User: How does a nanobody grip a mostly helical patch where acidic side chains mingle with arginines and tryptophans? Any charge it buries must be compensated for losing water. The target is a sulfurtransferase from a Gammaproteobacteria bacterium.

Target: MALQLDKNGYLNDLEDWDEDAARQLAQLESIQLTEEHWELIELVRRYHMEFDHVPAMRPLVKWVKKIAGPGKGNSIYLHKLFPVSPARQLARISGLPKPTKCL

Starting nanobody: QVQLQESGGGLVQAGGSLRLSCAASGSTDSIKFMGWYRQAPGKEREQVAGISVSGARRYADSVKGRFTISRDNDTVYLQMNSLKPEDTAVYYCAASLNPRALDVGDIDYWGQGTQVTVSS

Co-folded model of the target and the binder:
């Protein structure tokens, strides 16, 4: 099924996201998803469910470090999996909304 | 610790629809994945669809576009549309402590199974 994306490459309807949508979004980012990527996808979606916003890089690193440990909760590990912009790439691939300014 | 109770199976004509439900009870806070597996006579049990606590949904290639999994708290549903005789099987609800459950070995709790029969 073809994805419906906005001009910034985010899903128009977040309820349309599934694992196949994630693979398609990753392909647009030139990323082949591995189980290490899926672990981070699960973690960032749990963050969004709990805090109602998309984490920037520093909160993302802290969240991954808290749940998966310092070996994965660091900038080097995140850039290895998401080379261009880990917080942005992970949010897009995970079917999360565009980063917004929340008060 | 966790009990799974399926409902919604039965006999249906090809092209028809069924909706399966599975209610989890007991120590459900630890469940990270719920899904549906099926087993036809002489075949191995296979994952049909699953949903993690993050809302990540997964489908077998043979059911994509026809089946939809959804979750409401501790109850998971499988809407099965455009049913084919090949979908005939016992359908088992499954729950896992692993949000990335894939193989039958990843499943921690099974339901008793509900028969789905699709006649031509």
């Amino acid at each position: 099924m073809a994805l419906q994306l906005d001009k910034n490459g985010y899903l128009n309807d977040l309820e349309d996201w599934d694992e196949d949508a994630a693979r398609q979004l990753a392909q647009l980012e030139s990323i082949q998803l591995t189980e290490e990527h899926w672990e981070l996808i699960e973690l960032v979606r749990r963050y969004h469910m709990e805090f109602d916003h998309v984490p920037a890089m520093r909160p993302l690193v802290k969240w991954v470090k808290k749940i998966a440990g310092p070996g994965k909760g660091n900038s080097i590990y995140l850039h290895k999996l998401f080379p261009v912009s880990p917080a942005r790439q992970l949010a897009r691939i995970s079917g999360l909304p565009k980063p917004t300014k929340c008060l | 610790q966790v009990q799974l109770q399926e409902s919604g199976g039965g006999l249906v004509q090809a092209g028809g629809s069924l909706r399966l439900s599975c209610a989890a009870s007991g120590s459900t806070d630890s469940i990270k994945f719920m899904g549906w597996y099926r087993q036809a006579p002489g075949k191995e049990r296979e994952q049909v669809a699953g949903i993690s606590v993050s809302g990540a949904r997964r489908y077998a290639d043979s059911v994509k576009g026809r089946f939809t999994i959804s979750r409401d708290n501790d109850t998971v549903y499988l809407q099965m549309n455009s049913l084919k005789p090949e979908d005939t099987a016992v359908y088992y609800c499954a729950a896992s402590l692993n949000p990335r459950a894939l193989d039958v070995g990843d499943i921690d709790y099974w339901g008793q199974g509900t028969q789905v029969t699709v006649s031509s």

Expert: All structures and binding effects here come from computation rather than measurement. Numbering is sequential along each chain, not an antibody scheme. The nanobody starts out touching the target mainly through its CDR2 loop, with additional salt bridges from CDR3 and the framework. Each step edits the baseline, the best nanobody so far.

User: What does p.Gly55Arg/p.Arg58Gln do?

Expert: In CDR2, Gly55 grazes target Trp17 and Arg45, while Arg58 rests against target Glu19 and forms a salt bridge with it. The predicted effect is negative, and no reliable pose emerges. Losing the bridge or putting positive charge near Arg45 could be responsible.

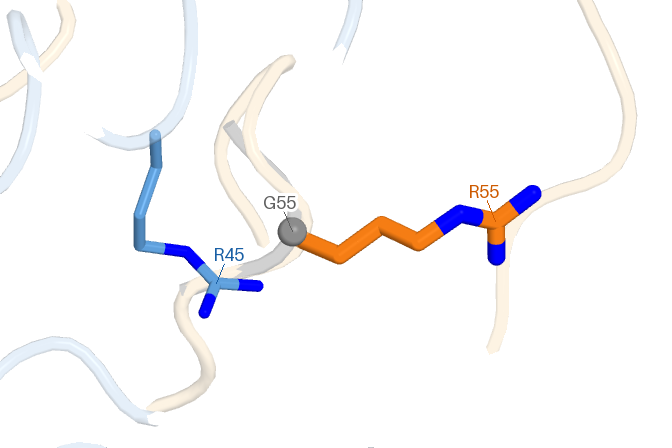
The p.Gly55Arg edit overlaid on the earlier pose near target Arg45, with the old side chain gray, the new orange and target residues blue. In every panel, a dashed line is a polar contact in that particular model; the text counts only contacts that most of the models share.

User: And p.Arg57Asn/p.Arg100His?

Expert: CDR2's Arg57 hydrogen-bonds to the target backbone at Glu15, Trp17 and Glu19. CDR3's Arg100 forms salt bridges with target Glu19 and Glu35 and lies against Trp38. The variant is a poorer predicted binder and cannot be placed confidently. Both replacements sacrifice reach and charge, so either may matter.

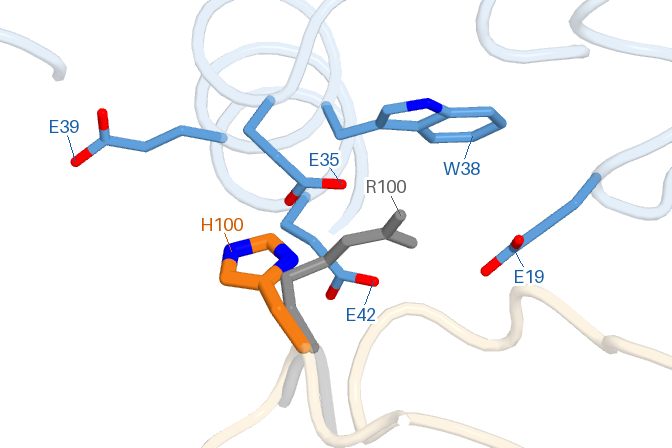
The p.Arg100His edit overlaid on the earlier pose near target Glu19, Glu35 and Trp38.

User: What about p.Arg100His alone?

Expert: Replacing just this partner of target Glu19, Glu35 and Trp38 is expected to reduce affinity. The pose is uncertain, but histidine, shorter and mostly neutral, probably cannot bridge both carboxylates.

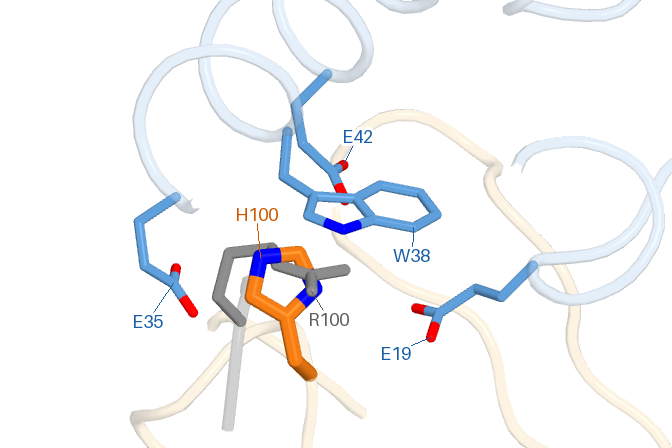
The p.Arg100His edit with target Glu19, Glu35 and Trp38.

User: And p.Arg100Phe?

Expert: With phenylalanine replacing the same bridging arginine, the modelled interface deteriorates. No dependable pose results, suggesting that a ring near target Trp38 cannot substitute for charge pairing.

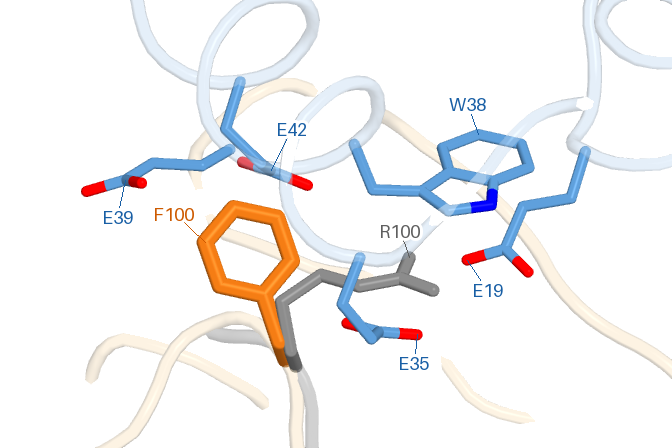
The p.Arg100Phe edit overlaid on the earlier pose near target Glu19, Glu35 and Trp38.

User: How does p.Ser54Gly/p.Asp103Ser fare?

Expert: CDR2's Ser54 sits against target Glu42, hydrogen-bonds to it and makes a backbone hydrogen bond to Arg45. CDR3's Asp103 has no lasting target contact. The modelled interface improves, and both edits enter the baseline. Gly54 bonds through its backbone to both target residues, and binder Pro99 now meets Glu42. A closer fit or less negative charge near an acidic site could explain the gain.

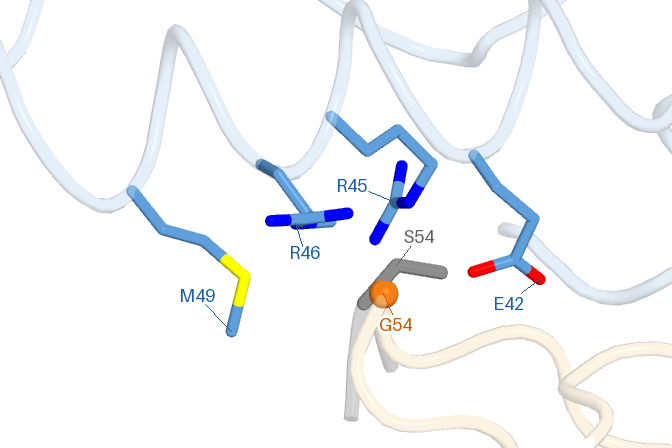
The p.Ser54Gly edit with target Glu42 and Arg45.

User: What follows from p.Gly54Met?

Expert: Gly54 makes those backbone bonds to target Glu42 and Arg45. The predicted effect is strongly negative, leaving no trustworthy pose. Methionine probably needs more room than this close approach allows.

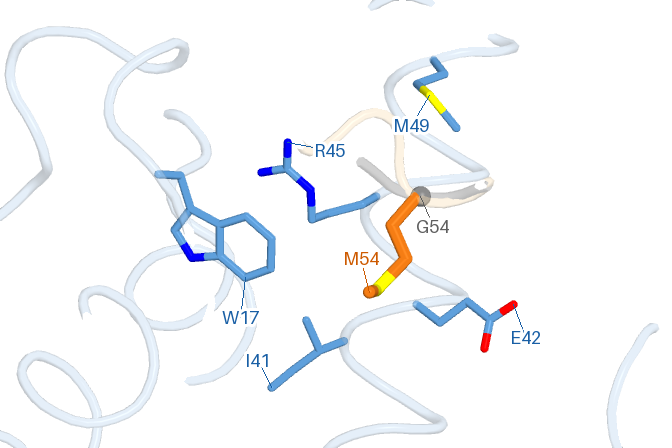
The p.Gly54Met edit with target Trp17, Glu42 and Arg45.

User: And p.Ser52Gly?

Expert: Ser52, in CDR2, hydrogen-bonds to target Glu42. The variant is a much poorer predicted binder, with no settled placement. Glycine removes a hydroxyl that likely satisfies the carboxylate, and it may also loosen the loop.

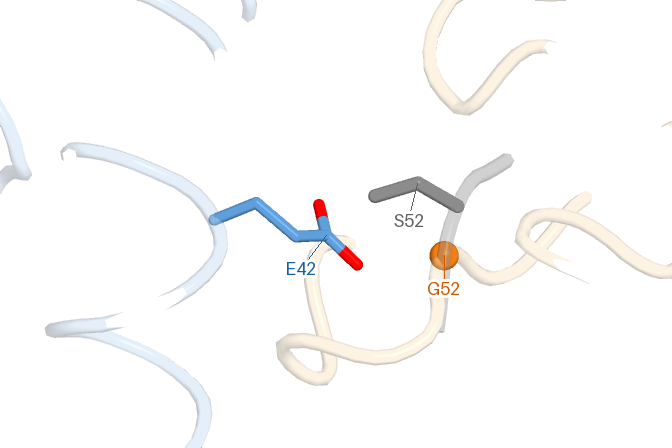
The p.Ser52Gly edit with target Glu42.

User: What about p.Gly54Ser/p.Leu102Trp?

Expert: Gly54 bonds to target Glu42 and Arg45, while CDR3's Leu102 only brushes Glu35. This step is expected to reduce affinity sharply, and its contacts are unresolved. The starting design accommodates Ser54, so tryptophan's bulk is the likelier culprit, though it is not tested alone.

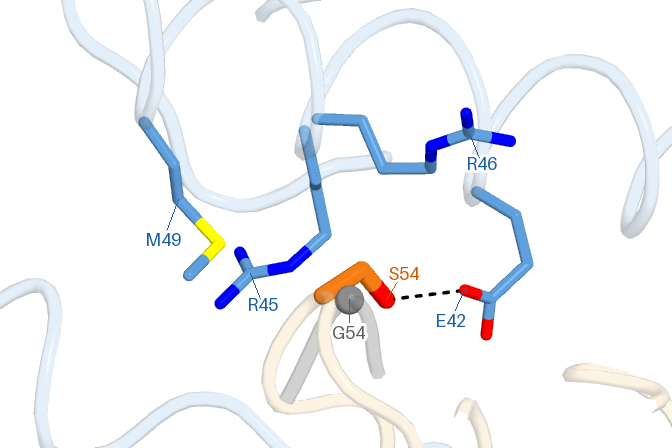
The p.Gly54Ser edit with target Glu42 and Arg45.

User: What does p.Ser52Gly/p.Gly55Val do?

Expert: Ser52 bonds to target Glu42, and Gly55 lies just within reach of Trp17 and Arg45. The modelled interface deteriorates severely, with no reliable pose. Losing Ser52 is already very costly alone, so valine's share is unknown.

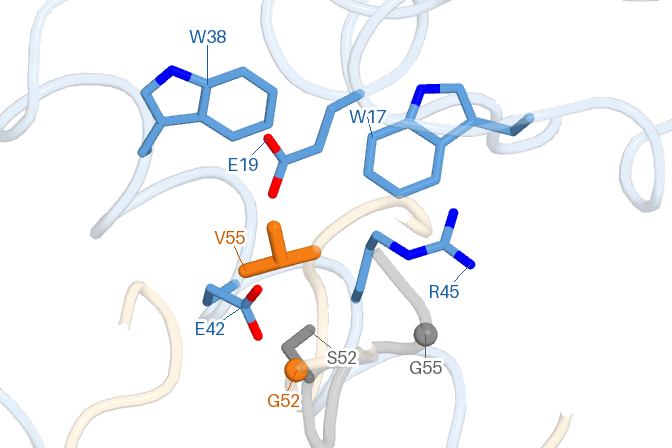
The p.Ser52Gly/p.Gly55Val edits overlaid on the earlier pose near target Trp17, Glu42 and Arg45.

User: And p.Ala56Leu/p.Arg57Ser?

Expert: CDR2's Ala56 nestles against target Trp17, and Arg57 holds the neighbouring target backbone. The result is a far poorer predicted binder whose placement is unclear. Leucine may crowd Trp17, serine may be too short to replace arginine's bonds, or both.

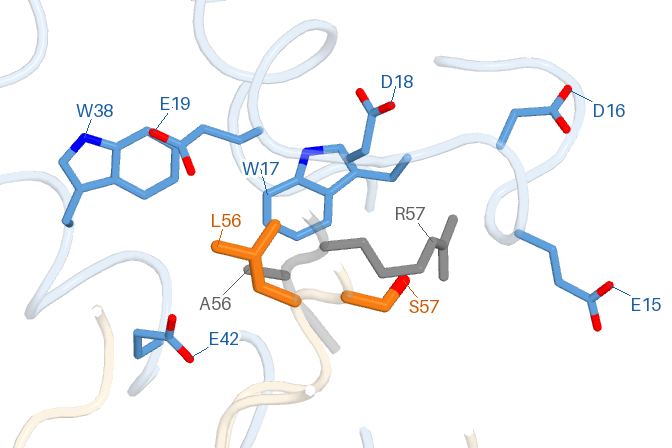
The p.Ala56Leu/p.Arg57Ser edits with target Glu15, Trp17 and Glu19.

User: What about p.Phe33Trp?

Expert: Phe33, in CDR1, makes no persistent target contact. The edit is expected to enhance affinity and joins the baseline. Trp33 makes none either, so contacts do not explain the gain. The larger ring might support the binding loops.

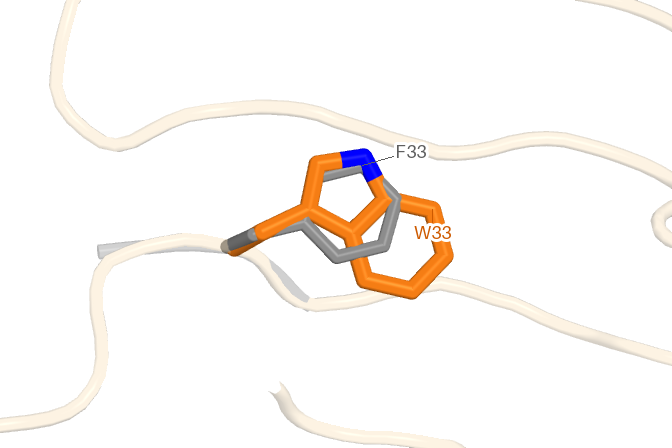
The p.Phe33Trp edit, with no target residue near enough to draw.

User: How does p.Val53His fare?

Expert: CDR2's Val53 skims target Glu42, Arg46 and Met49. The predicted effect is neutral, so the baseline stays. Histidine touches the same residues just as lightly, suggesting a peripheral position.

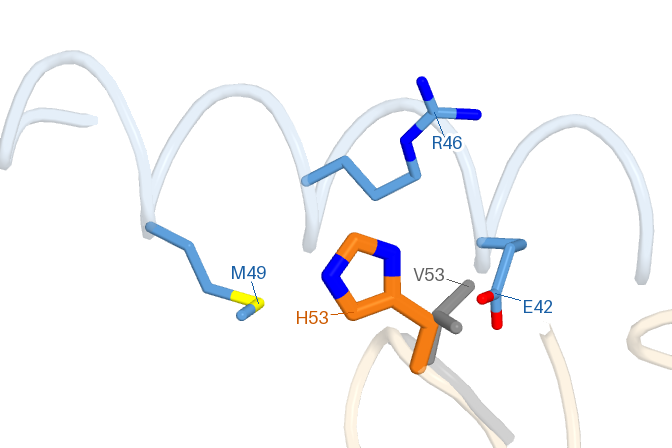
The p.Val53His edit with target Glu42, Arg46 and Met49.

User: And p.Gly54Ala/p.Tyr59Gln?

Expert: Gly54 bonds to target Glu42 and Arg45, while CDR2's Tyr59 grazes Asp18. This is a better predicted binder and becomes the baseline. Ala54 keeps the backbone bond to Arg45 and trades the other for packing against Glu42, while Gln59 has no stable target contact. A methyl may fit where methionine cannot, but either edit could supply the gain.

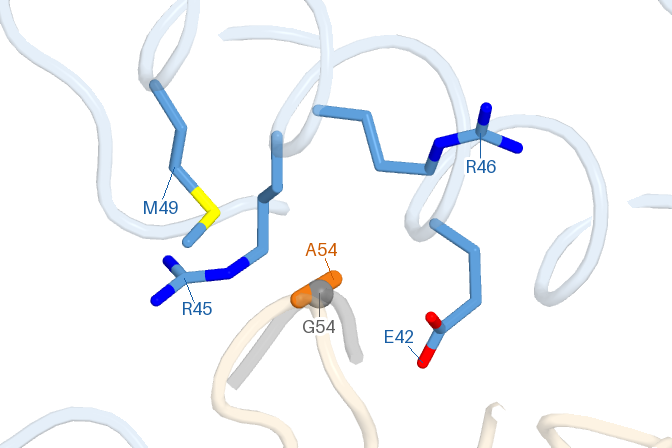
The p.Gly54Ala edit with target Glu42 and Arg45.

User: What follows from p.Ser52Tyr/p.Ala56Leu?

Expert: Ser52 bonds to target Glu42, and Ala56 rests on Trp17. Predicted affinity falls steeply, and no convincing pose appears. Two large side chains may hold CDR2 off the surface, besides removing serine's bond.

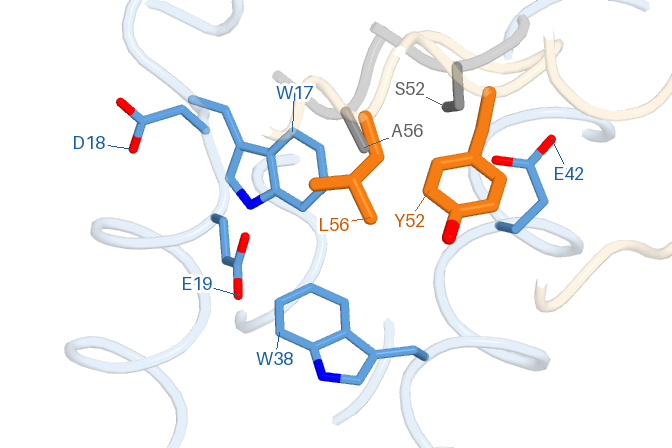
The p.Ser52Tyr/p.Ala56Leu edits with target Trp17, Trp38 and Glu42.

User: And p.Ala56Ile?

Expert: Ala56 leans only on target Trp17. The predicted effect is negative, although isoleucine reaches Trp17, Glu19, Trp38 and Glu42. More contact need not help: the branched hydrocarbon may crowd the site or shield carboxylates from water without offering hydrogen bonds.

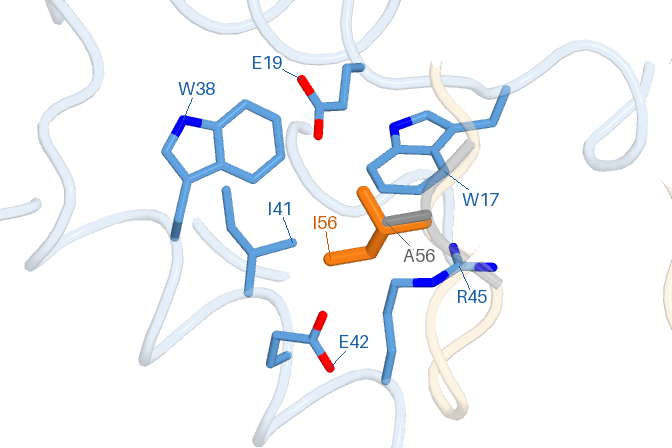
The p.Ala56Ile edit with target Trp17, Glu19, Trp38 and Glu42.

User: What about p.Val53His/p.Ala54Gly?

Expert: Val53 now brushes only target Met49, while Ala54 meets Glu42 and bonds to Arg45. Expected affinity is essentially unchanged, and the baseline stands. His53 skims target Glu42, Arg46 and Met49, Gly54 has both backbone bonds again, and binder Arg100 gains packing against Glu35. Glycine and alanine thus seem comparable, hinting that Gln59 contributes to the earlier gain.

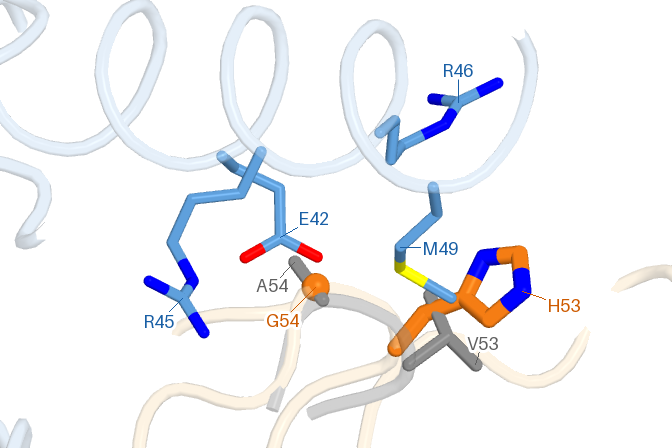
The p.Val53His/p.Ala54Gly edits with target Glu42, Arg45, Arg46 and Met49.

User: And p.Val53His/p.Ala56Ile?

Expert: Val53 grazes target Met49, and Ala56 contacts Trp17. The modelled interface deteriorates. His53 still scarcely reaches Met49, while Ile56 again presses on Trp17, Glu19, Trp38 and Glu42. Given the single edits, isoleucine is the likely cause.

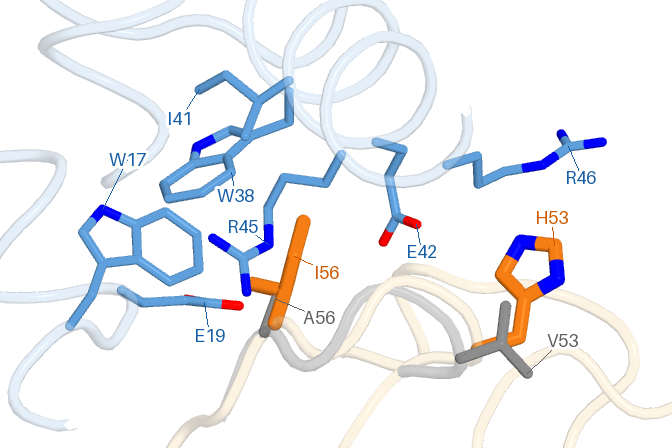
The p.Val53His/p.Ala56Ile edits with target Trp17, Glu19, Trp38 and Glu42.

User: Which design comes out best?

Expert: The one carrying p.Phe33Trp/p.Ser54Ala/p.Tyr59Gln/p.Asp103Ser. It is a far better predicted binder than the start, though its interface is modelled with only moderate confidence.

Final nanobody: QVQLQESGGGLVQAGGSLRLSCAASGSTDSIKWMGWYRQAPGKEREQVAGISVAGARRQADSVKGRFTISRDNDTVYLQMNSLKPEDTAVYYCAASLNPRALSVGDIDYWGQGTQVTVSS

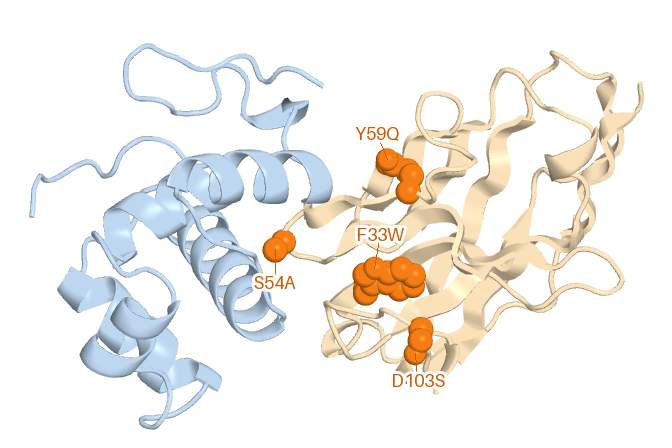
The final complex, with the target pale blue, the binder pale orange and side chains that differ from the start as orange spheres.

User: What does this target want from a binder?

Expert: The predictions favor long, positive side chains facing its acidic patch. Binder Arg100 pairs with target Glu19 and Glu35 and lies on Trp38, despite the like charge of target Arg23 nearby. Binder Arg58 pairs with target Glu19, binder Lys64 pairs with target Asp20, and binder Arg57 holds the target backbone, though none of these three is edited alone.

Near target Trp17, Glu42 and Arg45, they favor small CDR2 residues: serine's hydroxyl at 52, alanine or glycine at 54, alanine at 56 and, less certainly, glycine at 55. Elsewhere in the binder, position 53 accepts valine or histidine, Leu102 rests against target Glu35, and tryptophan is preferred at 33 even without steady contact. The predictions argue against trading Arg100 for an aromatic ring, removing the Ser52 hydroxyl, or putting bulky side chains at 54, 56 and probably 102.